Researcher: Let's begin with the surface the binder covers. The target is a TumE family protein, from a bacterial toxin-antitoxin system. What does that surface offer?

Modeller: An exposed strand that the binder can pair with, and beside it a helix mixing greasy, basic, polar and acidic side chains. One caution: structures and outcomes alike are computed, each effect coming from a prediction model's score for the interface, and no experiment has confirmed any of them.

Researcher: Here are the two chains.
Target sequence: MLILKLLSDADFIVSYEVHDYRQWDRGFYYNIRIVFIDSSMLIAREYIDEPQRDYSFHWQNSDNKLLKRWDNAPHYRELMTFPYHMHMESWVIESMVVSLEDVLTQIEGILKDKKS
Starting binder: QPLTLSDYDFERFTVRNLPDGTREYSFVFPDGLSATLTVDPAEFPNDDDDDDDYDAAFEAIMTSAYNEALAEARRRAA

Structure prediction before any mutation:
């Protein structure tokens, strides 16, 4: 399991808890909570049932205030409800290529820049 | 009978990297059993192309945790 090795060996991660891991012929689902060295938390969910892919990566500080969210469902809702963050083309591209590994790489960079 | 991730042989688990350099695994199993093990991460396979070896080591830890939890449950029932 590539993701467990990644989470276990990351020096910016203190702990993680795997709540769900389901796998079937056309997909999988996981729900993981990841605690970082600054006490912030990422709540990571990903659901694939081919051809559908949904994900939600919610990064919050120790006071439960949102730091950043990567989610492919809001593209549809943001067109209807949150226009000030929009370029549809940019959001769609980000949504289609964002993986948990990409998110962890971004968070690592933010955490290590604060330390510099 | 080894436990595996692909067979959903756990309900949830937590992994913590401790300050002394050891790694703590805490498992909750579907039958309500639970156990915690601590291991030395230096005993894990190297990082390169050994992802399958890493999974095997993790699943061995999970199997050991379950067997410990089962043994504890049997002691309580005796």
């Amino acid at each position: 399991m590539l993701i467990l090795k990644l989470l276990s060996d990351a020096d910016f991660i203190v702990s993680y808890e795997v709540h769900d891991y389901r796998q079937w012929d056309r997909g999988f689902y996981y729900n993981i909570r990841i605690v970082f060295i600054d006490s912030s938390m990422l709540i990571a969910r990903e659901y694939i049932d081919e051809p559908q892919r949904d994900y939600s990566f919610h990064w919050q500080n120790s006071d439960n205030k949102l730091l950043k969210r990567w989610d492919n469902a809001p593209h549809y809702r943001e067109l209807m409800t949150f226009p000030y963050h929009m370029h549809m083309e940019s959001w769609v591209i980000e949504s289609m290529v964002v993986s948990l590994e990409d998110v962890l790489t971004q968070i690592e960079g933010i955490l290590k820049d604060k330390k510099s | 009978q080894p436990l595996t991730l692909s067979d959903y042989d756990f309900e949830r688990f937590t992994v913590r990297n401790l300050p002394d350099g050891t790694r703590e695994y805490s498992f909750v199993f579907p039958d309500g059993l639970s156990a915690t093990l601590t291991v030395d991460p230096a005993e894990f396979p190297n990082d390169d192309d050994d992802d399958d070896d890493y999974d095997a080591a993790f699943e061995a830890i999970m199997t050991s945790a379950y067997n410990e939890a089962l043994a504890e449950a049997r002691r309580r029932a005796a």

Modeller: In the starting model, binder strand residues 12 to 17 run along target residues 14 to 18. Binder Phe13 and Val15 pair through their backbones with target Val18 and Tyr16. Binder Arg12 forms a salt bridge with target Glu17, and binder Arg23 forms one with target Asp9. A binder helix, including Tyr54, Asp55 and Phe58, lies over the target's first residues. This is the first reference.

Researcher: The first design makes two changes, F10L in a loop and Y54R on the helix. Phe10 packs against target Val18 and Tyr21; Tyr54 packs on target Lys5 and hydrogen-bonds to Ser8. What is the expected binding outcome?

Modeller: Probably diminished binding, by a plain margin, so the reference stays. Leu10 loses steady contact with the target, and Arg54 sits on Lys5. Binder Leu5 gains contacts with Val18, Asp20 and Tyr21, but Phe58 leaves Leu4. One likely factor is the meeting of two positive charges at Arg54 and Lys5, though F10L may share the blame.

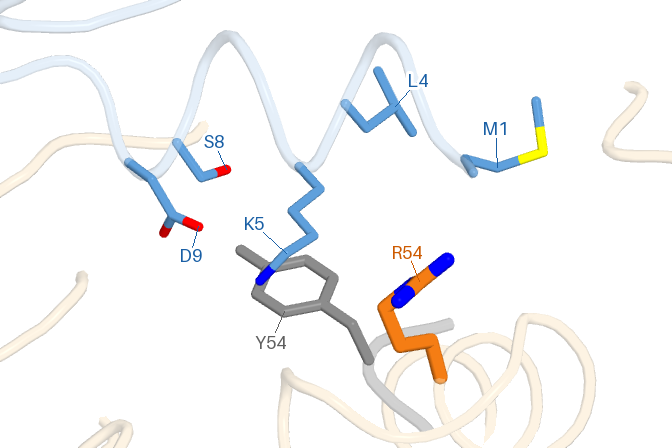
Close-up of Y54R near target Met1, Leu4, Lys5, Ser8 and Asp9, with the old side chain in gray, the new one in orange and the target residues in blue. Only one of the repeated predictions is pictured each time, with dashes for its possible hydrogen bonds; some don't hold up in repeat predictions, and the text doesn't count them.

Researcher: Now Y54S alone, replacing the same tyrosine over Lys5 and Ser8. How does it rate as a modification to the binder's binding?

Modeller: Neutral, most likely; the reference stays. Ser54 only grazes Lys5, and the hydrogen bond to Ser8 is gone, while neighbouring Asp55 picks up target Leu2. The inference is that tyrosine's contacts here are worth little overall.

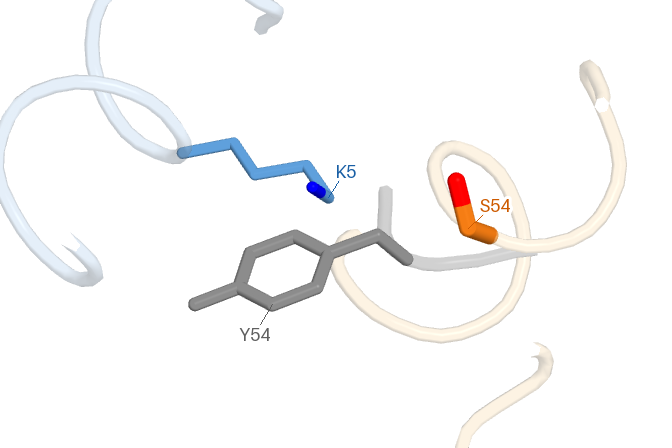
Close-up of Y54S beside target Lys5, with the old binder laid onto the new pose.

Researcher: Next, F13Y with N17P, both on the pairing strand. Phe13 packs on target Leu4 and Val18 and pairs with Val18 through its backbone. Asn17 bonds to Ser8's backbone through its side chain and pairs with Val14. Does this make the association less stable?

Modeller: Yes, much less stable by prediction, and the reference stays. Tyr13 keeps Val18 but loses Leu4. Pro17 merely brushes Val14, without either hydrogen bond. Arg23 also loses its bond to Ser8's backbone, and Phe58 loses Leu4. Proline has no backbone N-H to offer a pairing strand, a probable part of the cost, but the tyrosine isn't cleared.

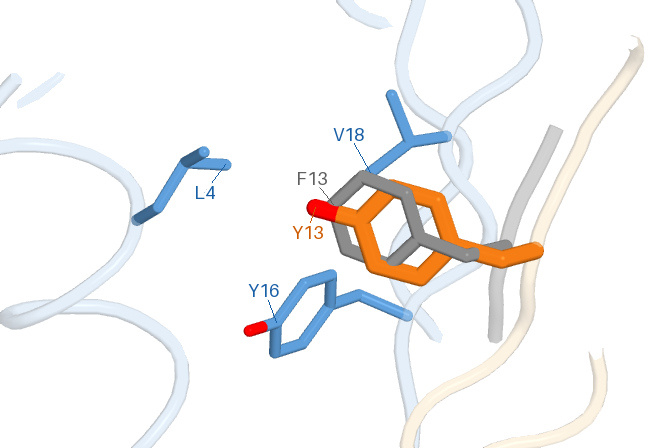
Close-up of F13Y near target Leu4, Tyr16 and Val18.

Researcher: F13R with D47Y, then. Phe13 has the contacts just described, and loop residue Asp47 sits near target Asp9, a like charge. What is the expected binding outcome?

Modeller: Probably much diminished binding, so this isn't carried forward. The model can't place the complex with confidence, so no new contacts can be read for either residue. A charged arginine is likely a poor substitute for phenylalanine beside Leu4 and Val18, but the changes were made together.

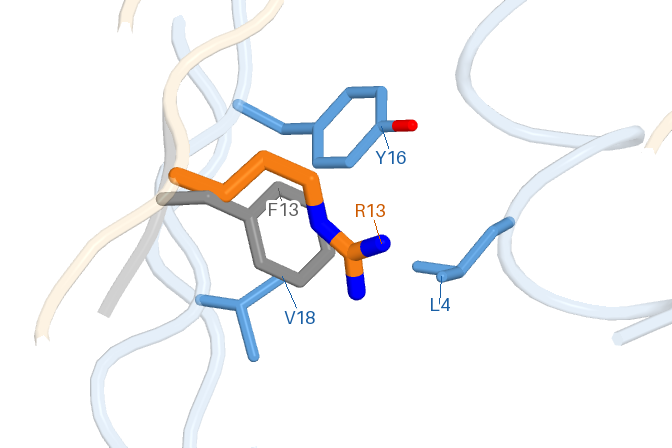
Close-up of F13R near target Leu4, Tyr16 and Val18.

Researcher: Two arginines change next: R12K and R23Y. Arg12 forms the salt bridge with Glu17. Arg23 packs on Ser8, bonds to its backbone and forms the salt bridge with Asp9. Rate the pair.

Modeller: Harmful, most likely, by a plain margin; the reference holds. Lys12 keeps the salt bridge and packs on Glu17. Tyr23 keeps its Ser8 contacts but loses the link to Asp9, since tyrosine is normally uncharged. Binder Ser6 gains Arg22, while Asn17 drops its bond to Ser8's backbone. The lost charge pair is the likelier cause.

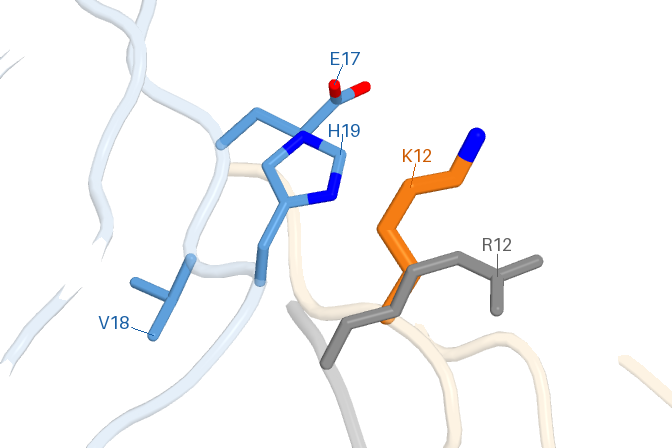
Close-up of R12K near target Glu17, Val18 and His19.

Researcher: Back in the loop, Y8W and F10D come together. Tyr8 packs on target Tyr21 and Arg22, and Phe10 on Val18 and Tyr21. Does the association become less stable?

Modeller: Yes, far less stable in the model, and the reference stays. Trp8 just grazes Tyr21, and Asp10 finds no steady partner. Elsewhere, Arg12 loses Glu17 and Asn17 loses Ser8's backbone. A charged aspartate probably suits a spot beside valine and tyrosine badly, though Y8W could contribute.

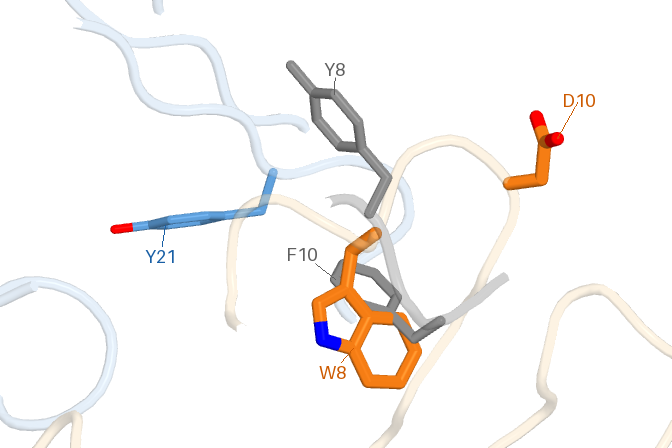
Close-up of F10D and Y8W near target Tyr21, with the old binder laid onto the new pose.

Researcher: L5V and T14I are next. Leu5, in the loop, packs on target Leu4. Thr14, on the strand, hydrogen-bonds to Glu17. What is the expected binding outcome?

Modeller: Probably improved binding, by a plain margin, so both changes carry forward into a new reference. Val5 now packs on Met1, Leu4 and Tyr21. Ile14 gives up the hydrogen bond but packs on Glu17. Ser6 gains Arg22 and Met62 gains Leu4. The wider greasy contact around Val5 may help, but the two changes can't be separated.

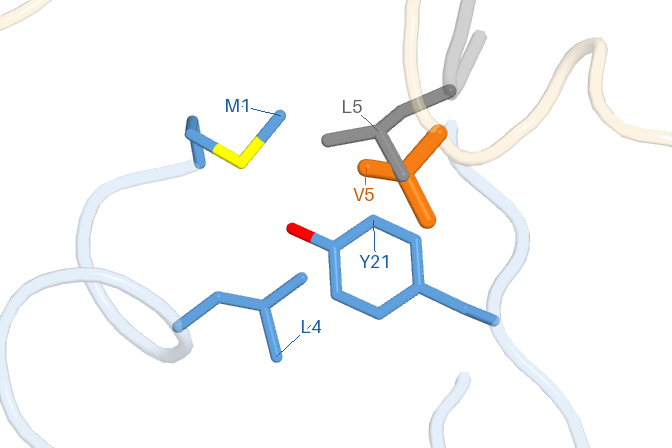
Close-up of L5V near target Met1, Leu4 and Tyr21.

Researcher: With that reference, take L3V. Leu3 sits in the loop without touching the target steadily. How does the change rate?

Modeller: Harmful, most likely, by a plain margin; the reference stays. Val3 touches nothing either, yet Val5 loses Met1, Leu4 and Tyr21. Phe13 gains Leu4, Asn17 bonds to Ile13's backbone and Asp55 to Met1's, without making up the difference. The effect looks indirect, and the contacts don't show how it arises.

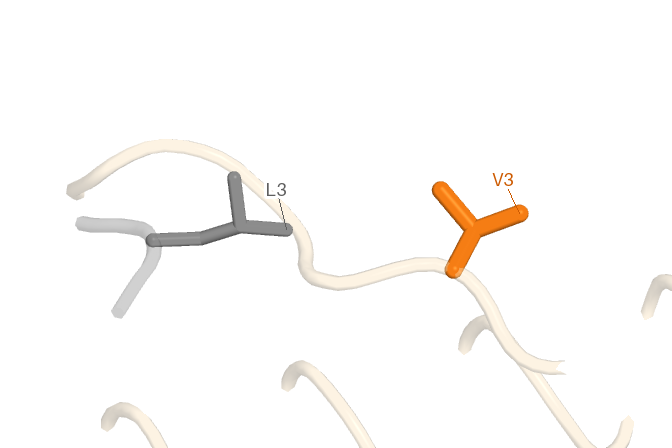
Close-up of L3V, with the old binder laid onto the new pose and no target residue close enough to draw.

Researcher: V5E with Y54G, then. Val5 packs on Met1, Leu4 and Tyr21. Tyr54 packs on Lys5 and, in this reference, hydrogen-bonds to target Asp9. Is the association less stable?

Modeller: Yes, much less stable by prediction, so the reference is unchanged. Glu5 only skims Arg22, and Gly54 hardly meets Lys5. Ser6 loses Arg22, Asp55 loses its salt bridge with Lys5, and Met62 loses Leu4. Putting a charge where a greasy side chain met Leu4 is a likely problem, with Y54G a possible partner in it.

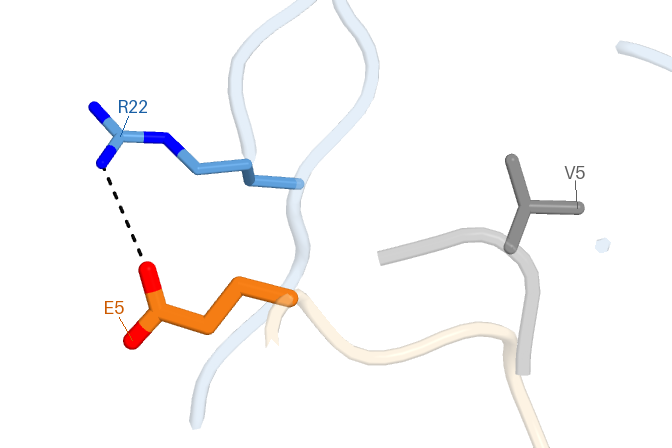
Close-up of V5E near target Arg22, with the old binder laid onto the new pose.

Researcher: On the strand again: R16Y and N17D. Arg16 packs on target Ser15, and Asn17 holds Ser8's backbone and pairs with Val14. What is the expected binding outcome?

Modeller: Probably greatly diminished binding; the reference remains. No trustworthy placement emerges, so the new contacts are unknown. N17D swaps a neutral side chain for a negative one, which may not suit this spot, but R16Y could matter as much.

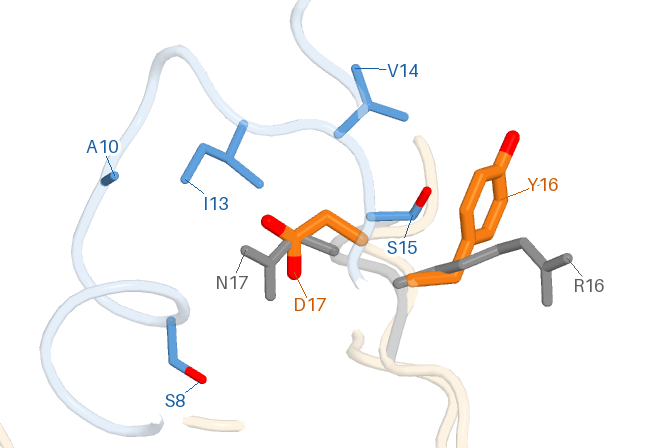
Close-up of N17D and R16Y near target Ser8, Ala10, Ile13, Val14 and Ser15.

Researcher: Now D9G on the binder, not to be confused with the target's own Asp9. This loop aspartate has no steady target contact. Rate it as a modification.

Modeller: Harmful, most likely, and by a large margin, so the reference stays. Gly9 makes no contact either, but Val5 loses Met1 and Leu4, and Ser6 loses Arg22. Thr4 gains Arg22 and Asp55 bonds to Met1's backbone. Glycine is the most flexible residue, so a looser loop is one possible reason.

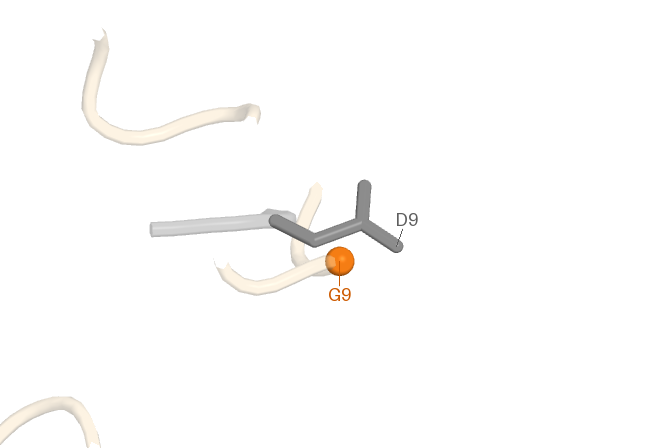
Close-up of D9G on the binder, with no target residue close enough to draw.

Researcher: S6E and F13Y together. Ser6 packs on target Arg22 and Gln23; Phe13 packs on Val18 and pairs with its backbone. Does the association lose stability?

Modeller: Yes, a great deal in the prediction, and the reference holds. The complex has no dependable placement, so the contacts can't explain the loss. Glutamate's charge might have been expected to suit Arg22, but nothing here shows that it does. Tyr13 adds a polar hydroxyl to a greasy position, another possible cost.

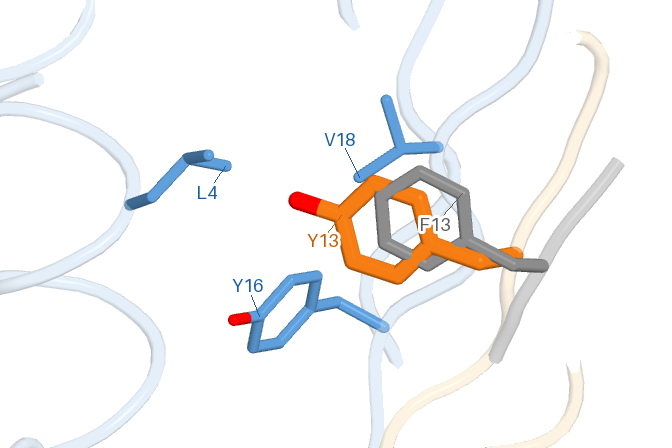
Close-up of F13Y near target Leu4, Tyr16 and Val18.

Researcher: R16I with E59D. Arg16 packs on Ser15, and helix residue Glu59 packs on target Met1. What is the expected binding outcome?

Modeller: Probably far weaker binding, so neither change is kept. Again the model reaches no reliable arrangement. Isoleucine lacks arginine's charge and polarity, which may matter on this strand, but E59D came with it.

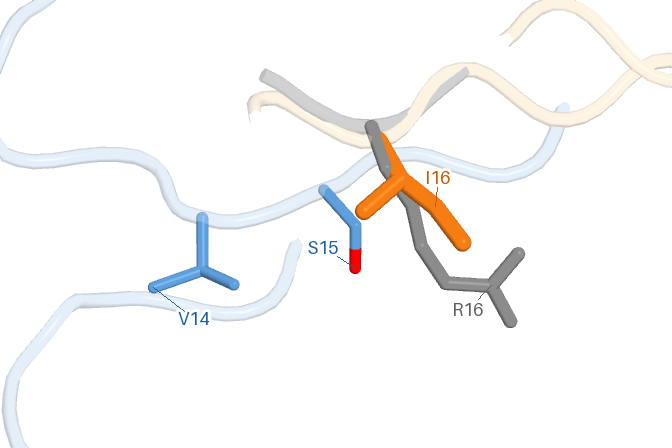
Close-up of R16I near target Val14 and Ser15.

Researcher: F13Y returns, this time with E59R. Phe13 still pairs with and packs on Val18, and Glu59 still rests on Met1. How does the design rate?

Modeller: Harmful, most likely, by a large margin; the reference stays. Tyr13 keeps both Val18 contacts, but Arg59 has no steady partner and the whole binder shifts. Val5 loses Leu4 and Tyr21, Ser6 loses Arg22, and Asp55 gains Met1. E59R reverses a charge, which may contribute, but the contacts don't tell the two changes apart.

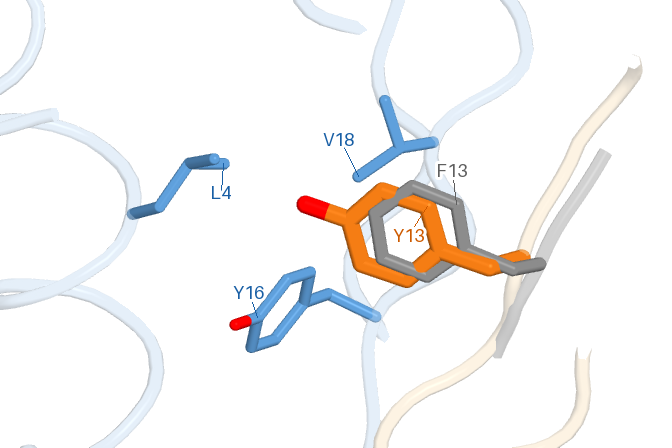
Close-up of F13Y near target Leu4, Tyr16 and Val18, from the design that also carries E59R.

Researcher: I14V with E59D. Ile14 packs on Glu17, and Glu59 on Met1. Does this make the association less stable?

Modeller: No, stability is predicted to be about the same, and the reference stays. Val14 still packs on Glu17 and Asp59 on Met1. Both swaps keep the character of the side chain, greasy for greasy and acid for acid, which plausibly explains the small effect.

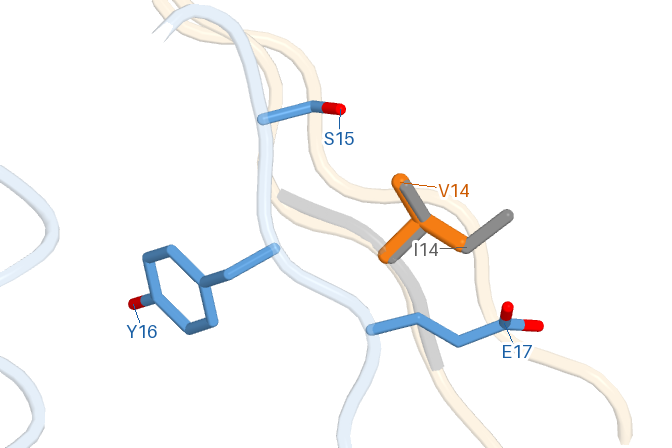
Close-up of I14V near target Ser15, Tyr16 and Glu17.

Researcher: V5T and D55V next. Val5 packs on Met1, Leu4 and Tyr21, while Asp55 forms a salt bridge with target Lys5. What is the expected binding outcome?

Modeller: Probably much diminished binding, leaving the reference in place. Neither Thr5 nor Val55 keeps a steady target contact. Ser6 loses Arg22, Phe10 loses Val18 and Met62 loses Leu4. Valine cannot form a salt bridge, and threonine is more polar than valine; either change could drive the loss.

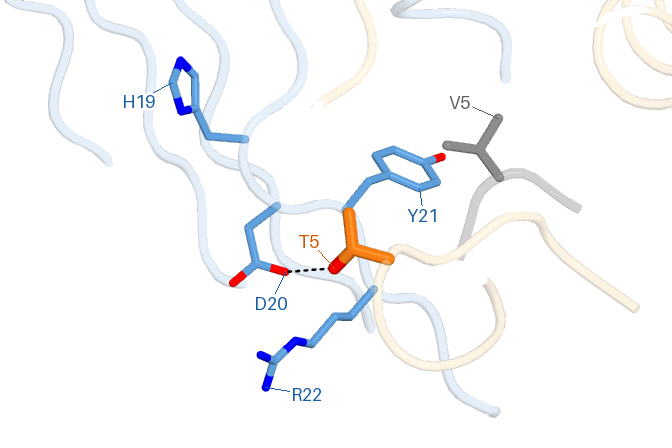
Close-up of V5T near target His19, Asp20, Tyr21 and Arg22, with the old binder laid onto the new pose.

Researcher: Y54H alone. Tyr54 packs on Lys5 and hydrogen-bonds to the target's Asp9. How does it rate?

Modeller: Beneficial, most likely, by a plain margin, so His54 joins Val5 and Ile14 in the new reference. His54 still packs on Lys5, without the bond to Asp9, and Asp55 gains Leu2. Histidine keeps an aromatic ring in a smaller side chain, which may suit the site, but the contacts only partly account for the gain.

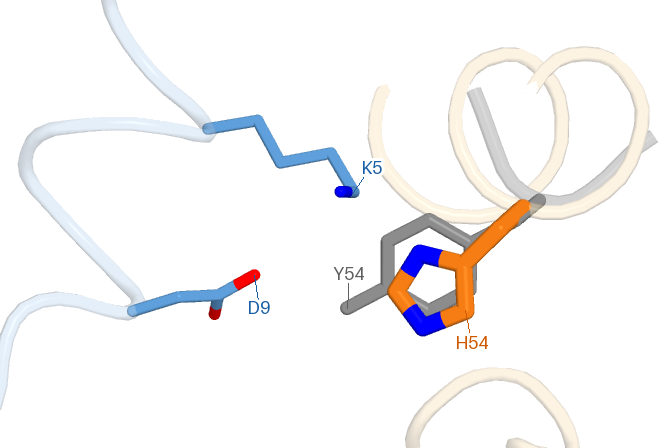
Close-up of Y54H near target Lys5 and Asp9.

Researcher: From that reference, N17Y alone. Asn17 bonds to Ser8's backbone and pairs with Val14. Is the association less stable?

Modeller: Yes, far less stable by prediction, so the reference stays. Tyr17 keeps the Val14 pairing, packs on Ser8 and Tyr16, and bonds to Leu7's backbone. But Arg23 loses its salt bridge with Asp9 and its packing on Ser8, trading its bond to Ser8's backbone for one to the side chain. The bulkier tyrosine probably disturbs Arg23, so more contact at one position doesn't ensure a better interface.

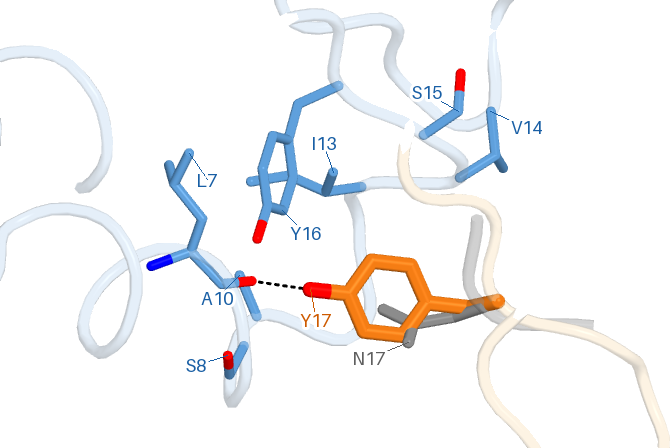
Close-up of N17Y near target Leu7, Ser8, Ala10, Ile13, Val14, Ser15 and Tyr16.

Researcher: And L3V with D48R, two loop positions that have no steady target contact. What is the expected binding outcome?

Modeller: Probably much diminished binding; the reference is unchanged. Both new residues also stay clear of the target, and the one recorded loss is Asp55's contact with Leu2. That hardly explains so large a drop. L3V alone also scored worse, in the earlier reference, but the share owed to D48R is unknown.

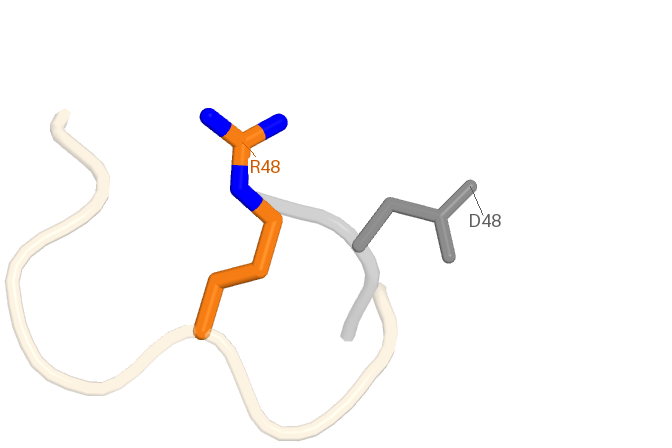
Close-up of D48R, with the old binder laid onto the new pose and no target residue close enough to draw.

Researcher: That was the last design. Which one stands as the best?

Modeller: The one carrying L5V, T14I and Y54H, predicted to bind far better than the start, with a confidently modelled interface.
Final binder: QPLTVSDYDFERFIVRNLPDGTREYSFVFPDGLSATLTVDPAEFPNDDDDDDDHDAAFEAIMTSAYNEALAEARRRAA

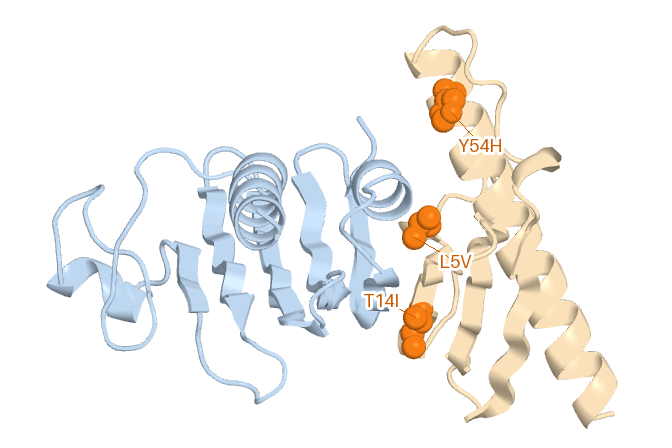
The whole final complex, target in pale blue and binder in pale orange, with the side chains that differ from the start shown as orange spheres.

Researcher: So what does this target want from a binder?

Modeller: First, the predictions favor a well-paired strand. Position 13 favors phenylalanine against Val18: every design with tyrosine or arginine there fell far, though always alongside another change. Position 17 favors asparagine, which reaches Ser8's backbone; tyrosine alone was costly, and proline and aspartate failed in company. Position 14 accepts isoleucine or valine against Glu17. Arginine at 16 is the safer choice, since both designs replacing it lost badly.

Researcher: And the charges?

Modeller: Keep a basic residue at 12 for Glu17, where lysine also makes the salt bridge, and arginine at 23 for Asp9. An acid at 55 suits Lys5, though its removal was tested only together with V5T.

Researcher: The loop and the helix?

Modeller: Position 5 favors a compact greasy side chain, valine, near Leu4 and Tyr21; glutamate and threonine appeared only in poor designs. Position 10 favors phenylalanine against Val18, with the same doubt about paired changes. At 54, histidine over Lys5 is favored, serine was tolerated in the starting design, and arginine risks a charge clash. Finally, avoid treating residues that touch nothing as free to change: L3V and D9G each cost binding in the predictions.